# Computational Notebook: An Antibody Fv Against a GIY-YIG Domain-Containing Protein

The target is the GIY-YIG domain-containing protein from Candidatus Rokubacteria bacterium.

Target sequence, numbered from its first residue: MVPWANPTSYTFSRASVLLNAPERSGVYVLHSKTTWVYIGEGENIREQLLQHLDGPNACISVIPDLTFSYELIPSPRRAWRQDELVSGLRPICNPWGR

Starting antibody, each chain numbered sequentially: VH: EVKLEESGGGLVQPGGSMKLSCAASGFKRGVKMYDWVRQSPEKGLEWVAEIMKLRSKIAIHYAESVKGRFTVSRDDSKSSVYLQMNSLRAEDTGIYYCSGSMFDYWGQGTLVTVSA VL: QVVLTQSPGIMSASPGEKVTITCSASSSSGYVYWFQQKPGTSPKLWIYSLNNVASGVPARFRGSGSGTSYSLTISRMEAEDAATYYCQQEDDDTYTFGGGTKLEIK

Every structure and binding effect described here is a computational prediction; none has been measured in a laboratory.

## 1. Light-chain Tyr48 and Asp93

The first mutant carries isoleucine in place of light-chain Tyr48 and glutamine in place of light-chain Asp93. In the template, here the starting antibody, Tyr48 only grazes target Pro3, Ala5, Glu71 and Arg81, while the backbone of Asp93 hydrogen-bonds to target Arg77.

Relative to the template, the pair is predicted to make the interaction with the target much weaker, so the starting antibody remains the template. The mutant complex is not modelled with confidence, so its contacts cannot explain the drop. One possible factor is the loss of a negative charge near Arg77.

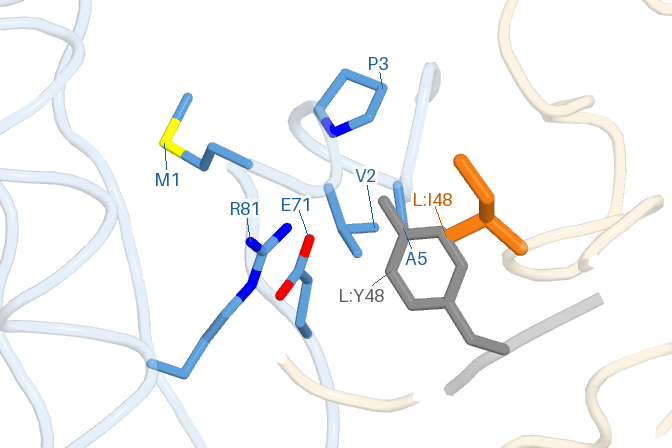
Close-up of isoleucine in place of light-chain Tyr48 (old side chain gray, new one orange), with target residues including Ala5, Glu71 and Arg81 in blue. Only one of the repeated predictions is pictured each time, with dashes for its possible hydrogen bonds; a bond that most other predictions lack is treated as absent in the text.

## 2. Heavy-chain Ser101 and light-chain Asp92

The next mutant has aspartate in place of heavy-chain Ser101 and tyrosine in place of light-chain Asp92. Ser101 lies against target Trp80; Asp92 makes only slight contact with target Ser75 and Arg77.

The predicted consequence for complex formation is a large loss, and the template is unchanged. Again no reliable arrangement emerges, so the contacts give no direct reason. The new aspartate would sit in a region that includes target Glu84, where a second negative charge could be unwelcome.

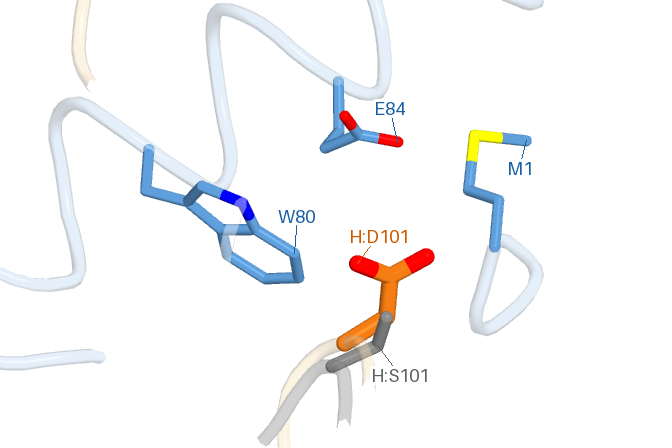
Close-up of aspartate in place of heavy-chain Ser101, with target Met1, Trp80 and Glu84.

## 3. Heavy-chain Met33, Ser101 and Phe103; light-chain Gly30

Four substitutions arrive together: leucine in place of heavy-chain Met33, glycine in place of heavy-chain Ser101, tyrosine in place of heavy-chain Phe103, and aspartate in place of light-chain Gly30. Met33 rests on target Arg77 and Trp80, and Ser101 on Trp80. Phe103 has no lasting target contact, and Gly30 just brushes Arg24 and Leu72.

Once these substitutions are in the sequence, affinity is predicted to be higher, and this mutant becomes the template. Leu33 keeps both of its predecessor's contacts, Gly101 retains only a light touch on Trp80, and Tyr103 grazes Arg77. Light-chain Asp30 forms a salt bridge with target Arg24, and heavy-chain Asp35, itself unaltered, forms one with Arg77. These opposite-charge pairs may account for the gain, but the four changes are not separated.

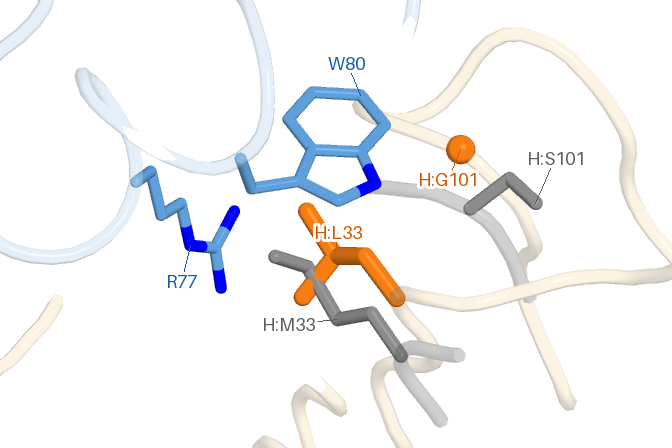
Close-up of leucine in place of heavy-chain Met33 and glycine in place of heavy-chain Ser101, with target Arg77 and Trp80.

## 4. Heavy-chain Gly101 and Tyr103

On the new template, aspartate replaces heavy-chain Gly101 and leucine replaces heavy-chain Tyr103. Both old residues touch the target only lightly, Gly101 at Trp80 and Tyr103 at Arg77.

When the two substitutions are applied, contact with the target is expected to weaken, and the template stays. Asp101 does gain something: it packs against Trp80 and its side chain hydrogen-bonds to the backbone of Met1. It also comes close to target Glu84, and repulsion between the two negative charges is a likely cost. Leu103 touches Arg77 no more firmly than tyrosine did.

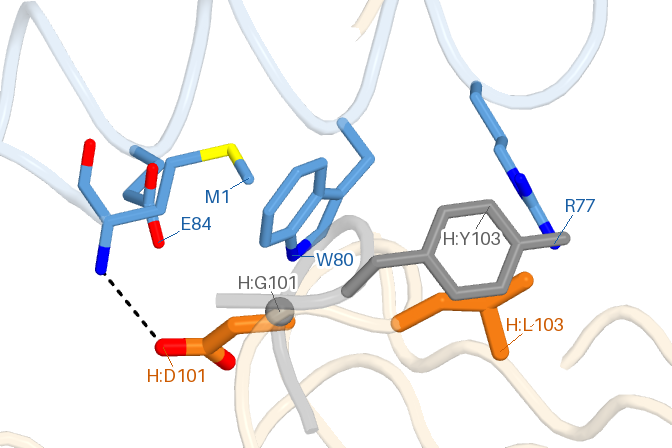
Close-up of aspartate in place of heavy-chain Gly101 and leucine in place of heavy-chain Tyr103, with target Met1, Arg77, Trp80 and Glu84.

## 5. Heavy-chain Arg29 and Leu54; light-chain Glu90

This mutant combines tyrosine in place of heavy-chain Arg29, valine in place of heavy-chain Leu54, and isoleucine in place of light-chain Glu90. Arg29 lies on target Ser87, Leu54 on Ala79 and Trp80, and Glu90 on Pro74.

Relative to the template, the trio is predicted to make the interaction weaker, and it is not carried forward. Tyr29 loses its hold on the target, whereas Val54 and Ile90 keep the old contacts. Elsewhere, heavy-chain Met52 leaves Trp80, and Asp104 loses its hydrogen bond to the backbone of Met1. These losses fit the decline, but do not show which substitution causes them.

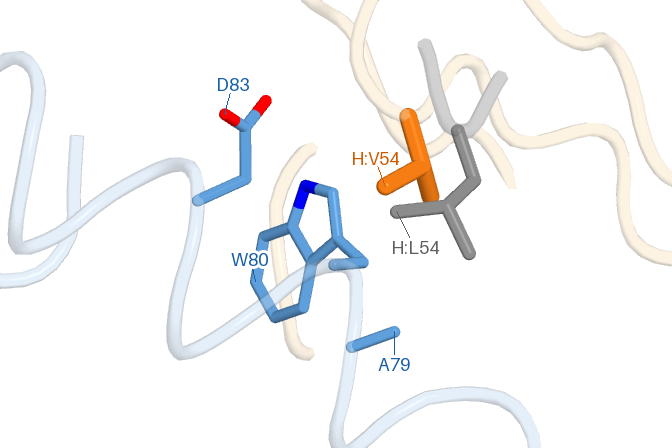
Close-up of valine in place of heavy-chain Leu54, with target Ala79, Trp80 and Asp83.

## 6. Heavy-chain Leu33; light-chain Tyr33, Asn52 and Glu90

Here glutamate replaces heavy-chain Leu33, asparagine replaces light-chain Tyr33, aspartate replaces light-chain Asn52, and proline replaces light-chain Glu90. Heavy-chain Leu33 packs against target Arg77 and Trp80. In the light chain, Tyr33 has no lasting contact, Asn52 hydrogen-bonds to Asn6, and Glu90 rests on Pro74.

For complex formation, the predicted consequence is a large loss; the template stands. The model does not settle on a dependable complex, so the contacts leave the cause open. Burying a charged glutamate where leucine met Trp80 is one plausible problem.

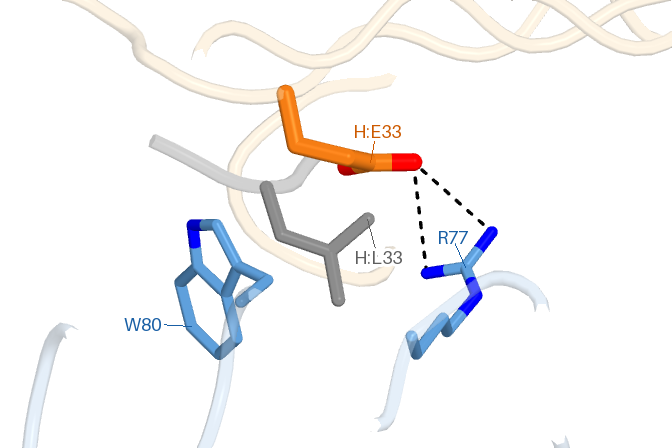
Close-up of glutamate in place of heavy-chain Leu33, with target Arg77 and Trp80.

## 7. Heavy-chain Leu54 and Arg55

Two neighbors change: threonine in place of heavy-chain Leu54 and lysine in place of heavy-chain Arg55. Leu54 packs on target Ala79 and Trp80, and Arg55 forms a salt bridge with Asp83.

Once both are in the sequence, affinity is predicted to be much lower, so the template is kept. Thr54 makes no lasting contact, and Lys55 only skims Asp83 despite keeping the positive charge. Heavy-chain Asp104 also loses its hydrogen bonds to the backbones of Met1 and Val2. The missing salt bridge probably contributes, though the two substitutions cannot be told apart.

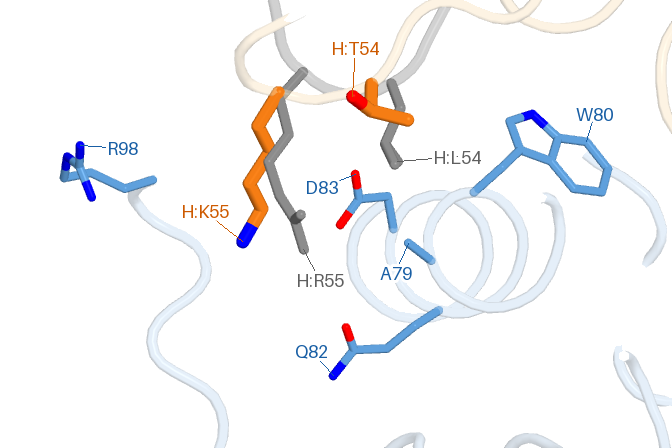
Close-up of threonine in place of heavy-chain Leu54 and lysine in place of heavy-chain Arg55, with target residues including Ala79, Trp80 and Asp83.

## 8. Heavy-chain Arg55 and light-chain Tyr48

This mutant puts glutamine in place of heavy-chain Arg55 and tryptophan in place of light-chain Tyr48. Arg55 is salt-bridged to target Asp83; Tyr48 packs on Met1 and Glu71.

When the pair is applied, contact with the target is expected to weaken, leaving the template as it was. Gln55 has no lasting contact, and being neutral it cannot replace the salt bridge, although heavy-chain Lys32 now forms one with Asp83. Trp48 packs on Ala5, Glu71 and Ile73, while its neighbors lose ground: light-chain Ser49 leaves Leu72, and Asn52 loses its hydrogen bond to Asn6.

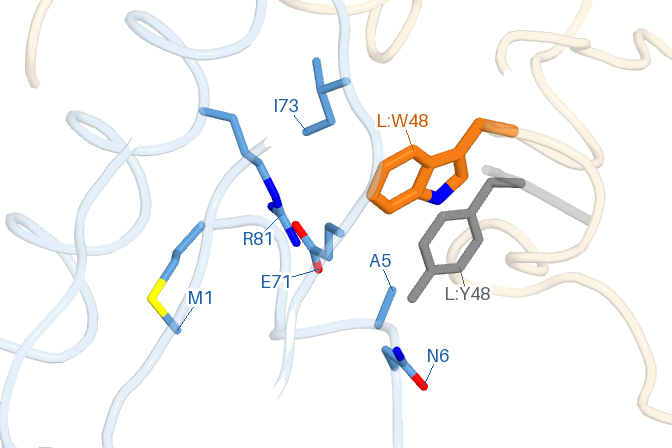
Close-up of tryptophan in place of light-chain Tyr48, with target residues including Met1, Ala5, Glu71 and Ile73.

## 9. Heavy-chain Glu50, Leu54 and Arg55

Three heavy-chain substitutions are combined: tryptophan in place of Glu50, histidine in place of Leu54, and glutamine in place of Arg55. Glu50 is salt-bridged to target Arg77, Leu54 packs on Ala79 and Trp80, and Arg55 is salt-bridged to Asp83.

Relative to the template, this mutant is predicted to interact more weakly, and the template is retained. The antibody shifts on the target. Trp50 rests on Pro76, His54 barely meets Ala79, and Gln55 has no lasting contact. Heavy-chain Arg29 and Lys32 form new salt bridges with Asp83, but these apparently do not make up for the charge pairs and packing given up.

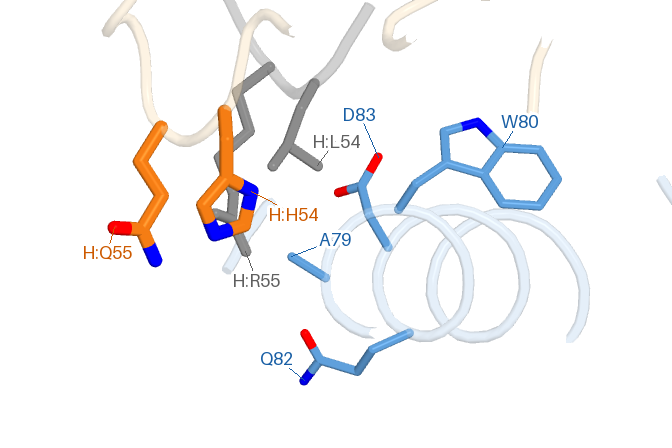
Close-up of histidine in place of heavy-chain Leu54 and glutamine in place of heavy-chain Arg55, with target residues including Ala79, Trp80 and Asp83.

## 10. Heavy-chain Leu33 and Met52; light-chain Tyr48 and Tyr95

Glycine replaces heavy-chain Leu33, lysine replaces heavy-chain Met52, arginine replaces light-chain Tyr48, and tryptophan replaces light-chain Tyr95. Leu33 packs on target Arg77 and Trp80, Met52 on Pro76, Arg77 and Trp80, and Tyr48 on Met1 and Glu71. Tyr95 both packs on and hydrogen-bonds to Arg77.

The predicted consequence for complex formation is a large loss, and the template does not change. The antibody shifts again. Gly33 gives up the nonpolar packing, and Lys52 brings a positive charge close to Arg77. Light-chain Arg48 pairs with Glu71 but also nears Arg81, and Trp95 keeps only the packing. Like-charge repulsion and lost nonpolar contact are the likeliest causes, in unknown proportion.

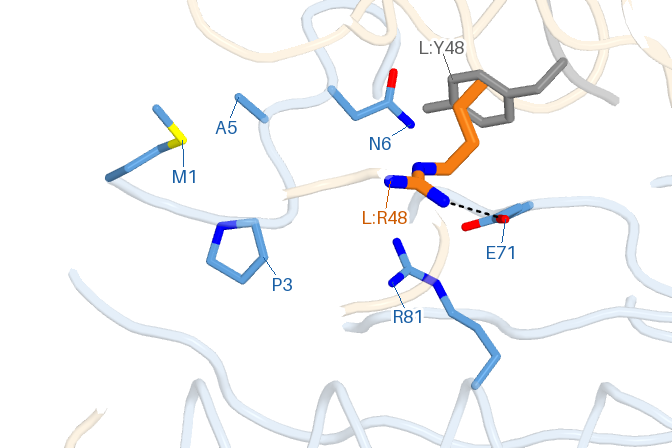
Close-up of arginine in place of light-chain Tyr48, with target residues including Met1, Glu71 and Arg81.

## 11. Light-chain Tyr31, Asn52 and Glu90

All three substitutions are in the light chain: asparagine in place of Tyr31, isoleucine in place of Asn52, and aspartate in place of Glu90. Tyr31 packs on target Leu72, Ile73 and Pro74 and hydrogen-bonds to the backbone of Ser25. Asn52 hydrogen-bonds to Asn6, and Glu90 packs on Pro74.

Once these are in the sequence, affinity is predicted to be higher, and the mutant becomes the template. Asn31 still meets Leu72 and Pro74, Asp90 still meets Pro74, and Ile52 packs on Ala5, Asn6 and Glu71. The broader nonpolar contact from Ile52 may help, but the three contributions are not resolved.

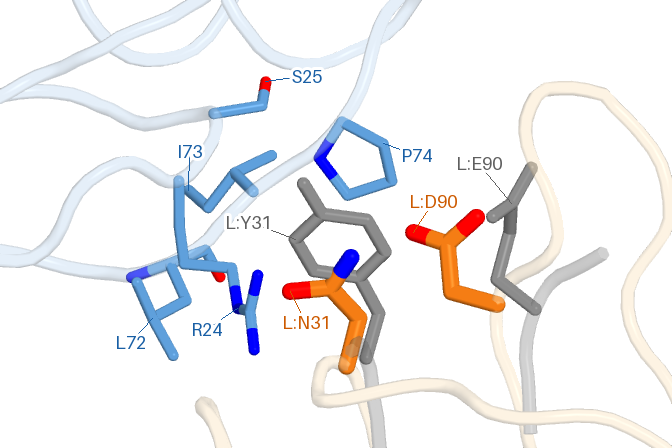
Close-up of asparagine in place of light-chain Tyr31 and aspartate in place of light-chain Glu90, with target residues including Ser25, Leu72, Ile73 and Pro74.

## 12. Heavy-chain Asp104 and light-chain Asp90

Methionine replaces heavy-chain Asp104, and isoleucine replaces light-chain Asp90. Asp104 packs on target Met1 and hydrogen-bonds to its backbone; Asp90 lies against Pro74.

When the two are applied, contact with the target is expected to weaken, and the template holds. Met104 packs on Val2 instead, but its side chain cannot supply the lost hydrogen bond, a likely part of the decline. Ile90 keeps the contact with Pro74.

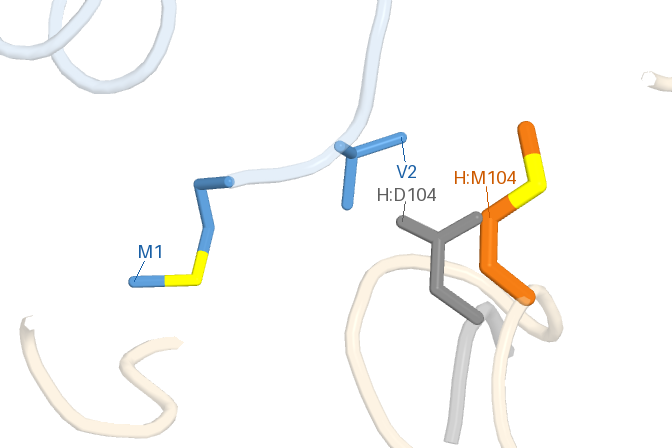
Close-up of methionine in place of heavy-chain Asp104, with target Met1 and Val2.

## 13. Light-chain Asn31, Tyr48, Ser49 and Asp92

Four light-chain positions change: lysine in place of Asn31, alanine in place of Tyr48, proline in place of Ser49, and glutamate in place of Asp92. Asn31 packs on target Leu72 and Pro74. Tyr48 packs on Met1, Ala5 and Glu71 and hydrogen-bonds to Glu71. Ser49 hydrogen-bonds to the backbone of Leu72, and Asp92 lightly touches Pro74, Ser75 and Pro76.

Relative to the template, the set is predicted to make the interaction much weaker, so it is dropped. The antibody shifts, and none of the four new residues keeps a lasting contact. Alanine and proline have no side-chain group to restore the lost hydrogen bonds, which probably matters here.

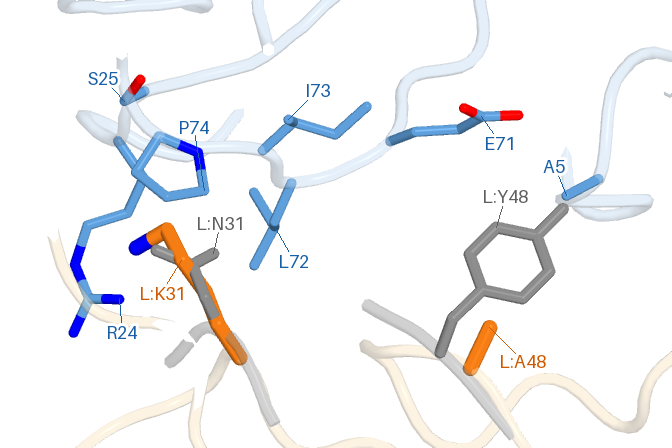
Close-up of lysine in place of light-chain Asn31 and alanine in place of light-chain Tyr48, with target residues including Ala5, Glu71, Leu72 and Pro74.

## 14. Heavy-chain Leu54 and Met102

Threonine replaces heavy-chain Leu54, and leucine replaces heavy-chain Met102. Leu54 packs on target Ala79 and Asp83; Met102 packs on Met1, Ile73, Arg77 and Trp80.

The predicted consequence for complex formation is a gain, and this mutant becomes the template. Thr54 now packs on Ala79, Trp80 and Asp83, unlike in the earlier mutant that paired it with Lys55. Leu102 keeps all its predecessor's contacts except Ile73. Light-chain Asp90 also forms a salt bridge with Arg77. That added charge pair may help, though the substitutions are not isolated.

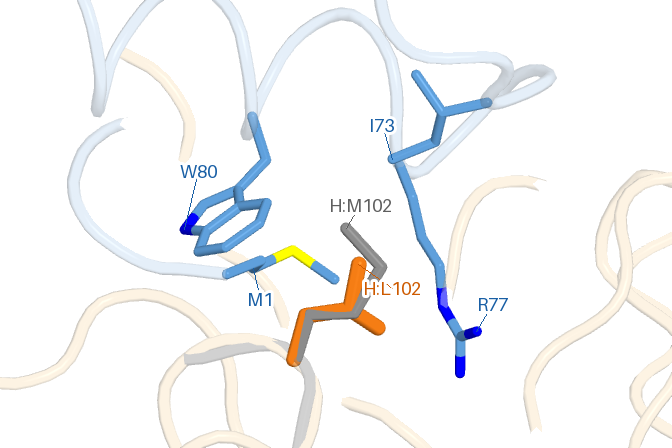
Close-up of leucine in place of heavy-chain Met102, with target Met1, Ile73, Arg77 and Trp80.

## 15. Light-chain Tyr33 and Asp92

Phenylalanine replaces light-chain Tyr33, and leucine replaces light-chain Asp92. Tyr33 slightly touches target Met1, Ile73 and Arg77; Asp92 does the same at Pro74, Ser75 and Pro76.

Once both are in the sequence, affinity is predicted to be about unchanged, and the template stays. Phe33 still grazes Arg77, and Leu92 packs on Pro76, but neighboring Asp93 loses its own packing there. That exchange may explain the near balance.

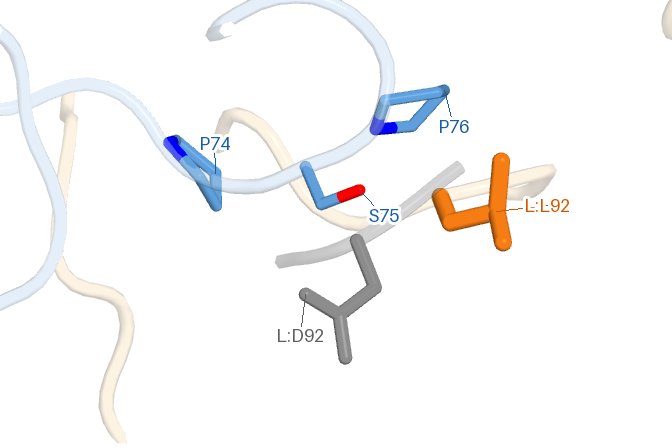
Close-up of leucine in place of light-chain Asp92, with target Pro74, Ser75 and Pro76.

## The best design

The overall best is the mutant from entry 14, predicted to bind far better than the starting antibody, with a confidently modelled interface.

Final sequence: VH: EVKLEESGGGLVQPGGSMKLSCAASGFKRGVKLYDWVRQSPEKGLEWVAEIMKTRSKIAIHYAESVKGRFTVSRDDSKSSVYLQMNSLRAEDTGIYYCSGGLYDYWGQGTLVTVSA VL: QVVLTQSPGIMSASPGEKVTITCSASSSSDNVYWFQQKPGTSPKLWIYSLNIVASGVPARFRGSGSGTSYSLTISRMEAEDAATYYCQQDDDDTYTFGGGTKLEIK

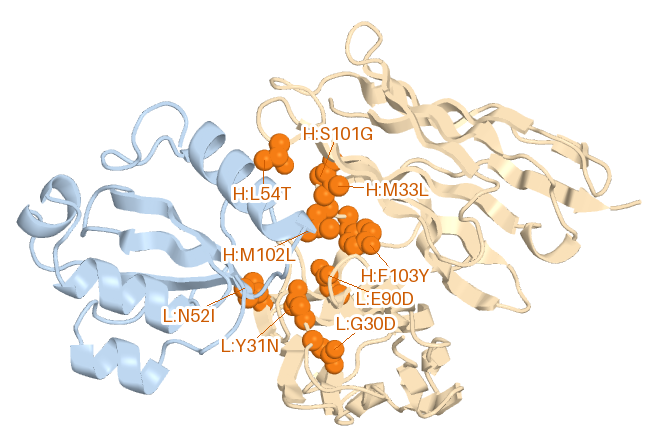
The whole final complex, target pale blue and antibody pale orange, with the side chains that differ from the start as orange spheres.

## What this target wants from a binder

The predictions favor acidic side chains around target Arg77: heavy-chain Asp35 and Glu50 and light-chain Asp90 all form salt bridges with it in the final model. Beside it, Pro76 and Trp80 favor nonpolar side chains, supplied by heavy-chain Leu33, Met52 and Leu102. Glutamate or glycine at 33, and lysine at 52, appear only in mutants predicted to be much weaker.

At heavy-chain 55, arginine is favored near Asp83; lysine and glutamine both accompany losses, though always with other changes. Position 54 depends on its surroundings, since threonine appears in both a losing and a winning combination. Heavy-chain Asp104 is worth keeping for its hydrogen bond to the Met1 backbone, while aspartate at 101 is best avoided near Glu84.

In the light chain, Tyr48 and Ser49 serve the Glu71 and Leu72 edge; all four replacements tried at 48 sit in weaker mutants. Isoleucine at 52 suits Ala5 and Asn6, and aspartate at 30 suits the neighborhood of Arg24. Because every mutant combined substitutions, these remain predicted preferences, not proven single-residue effects.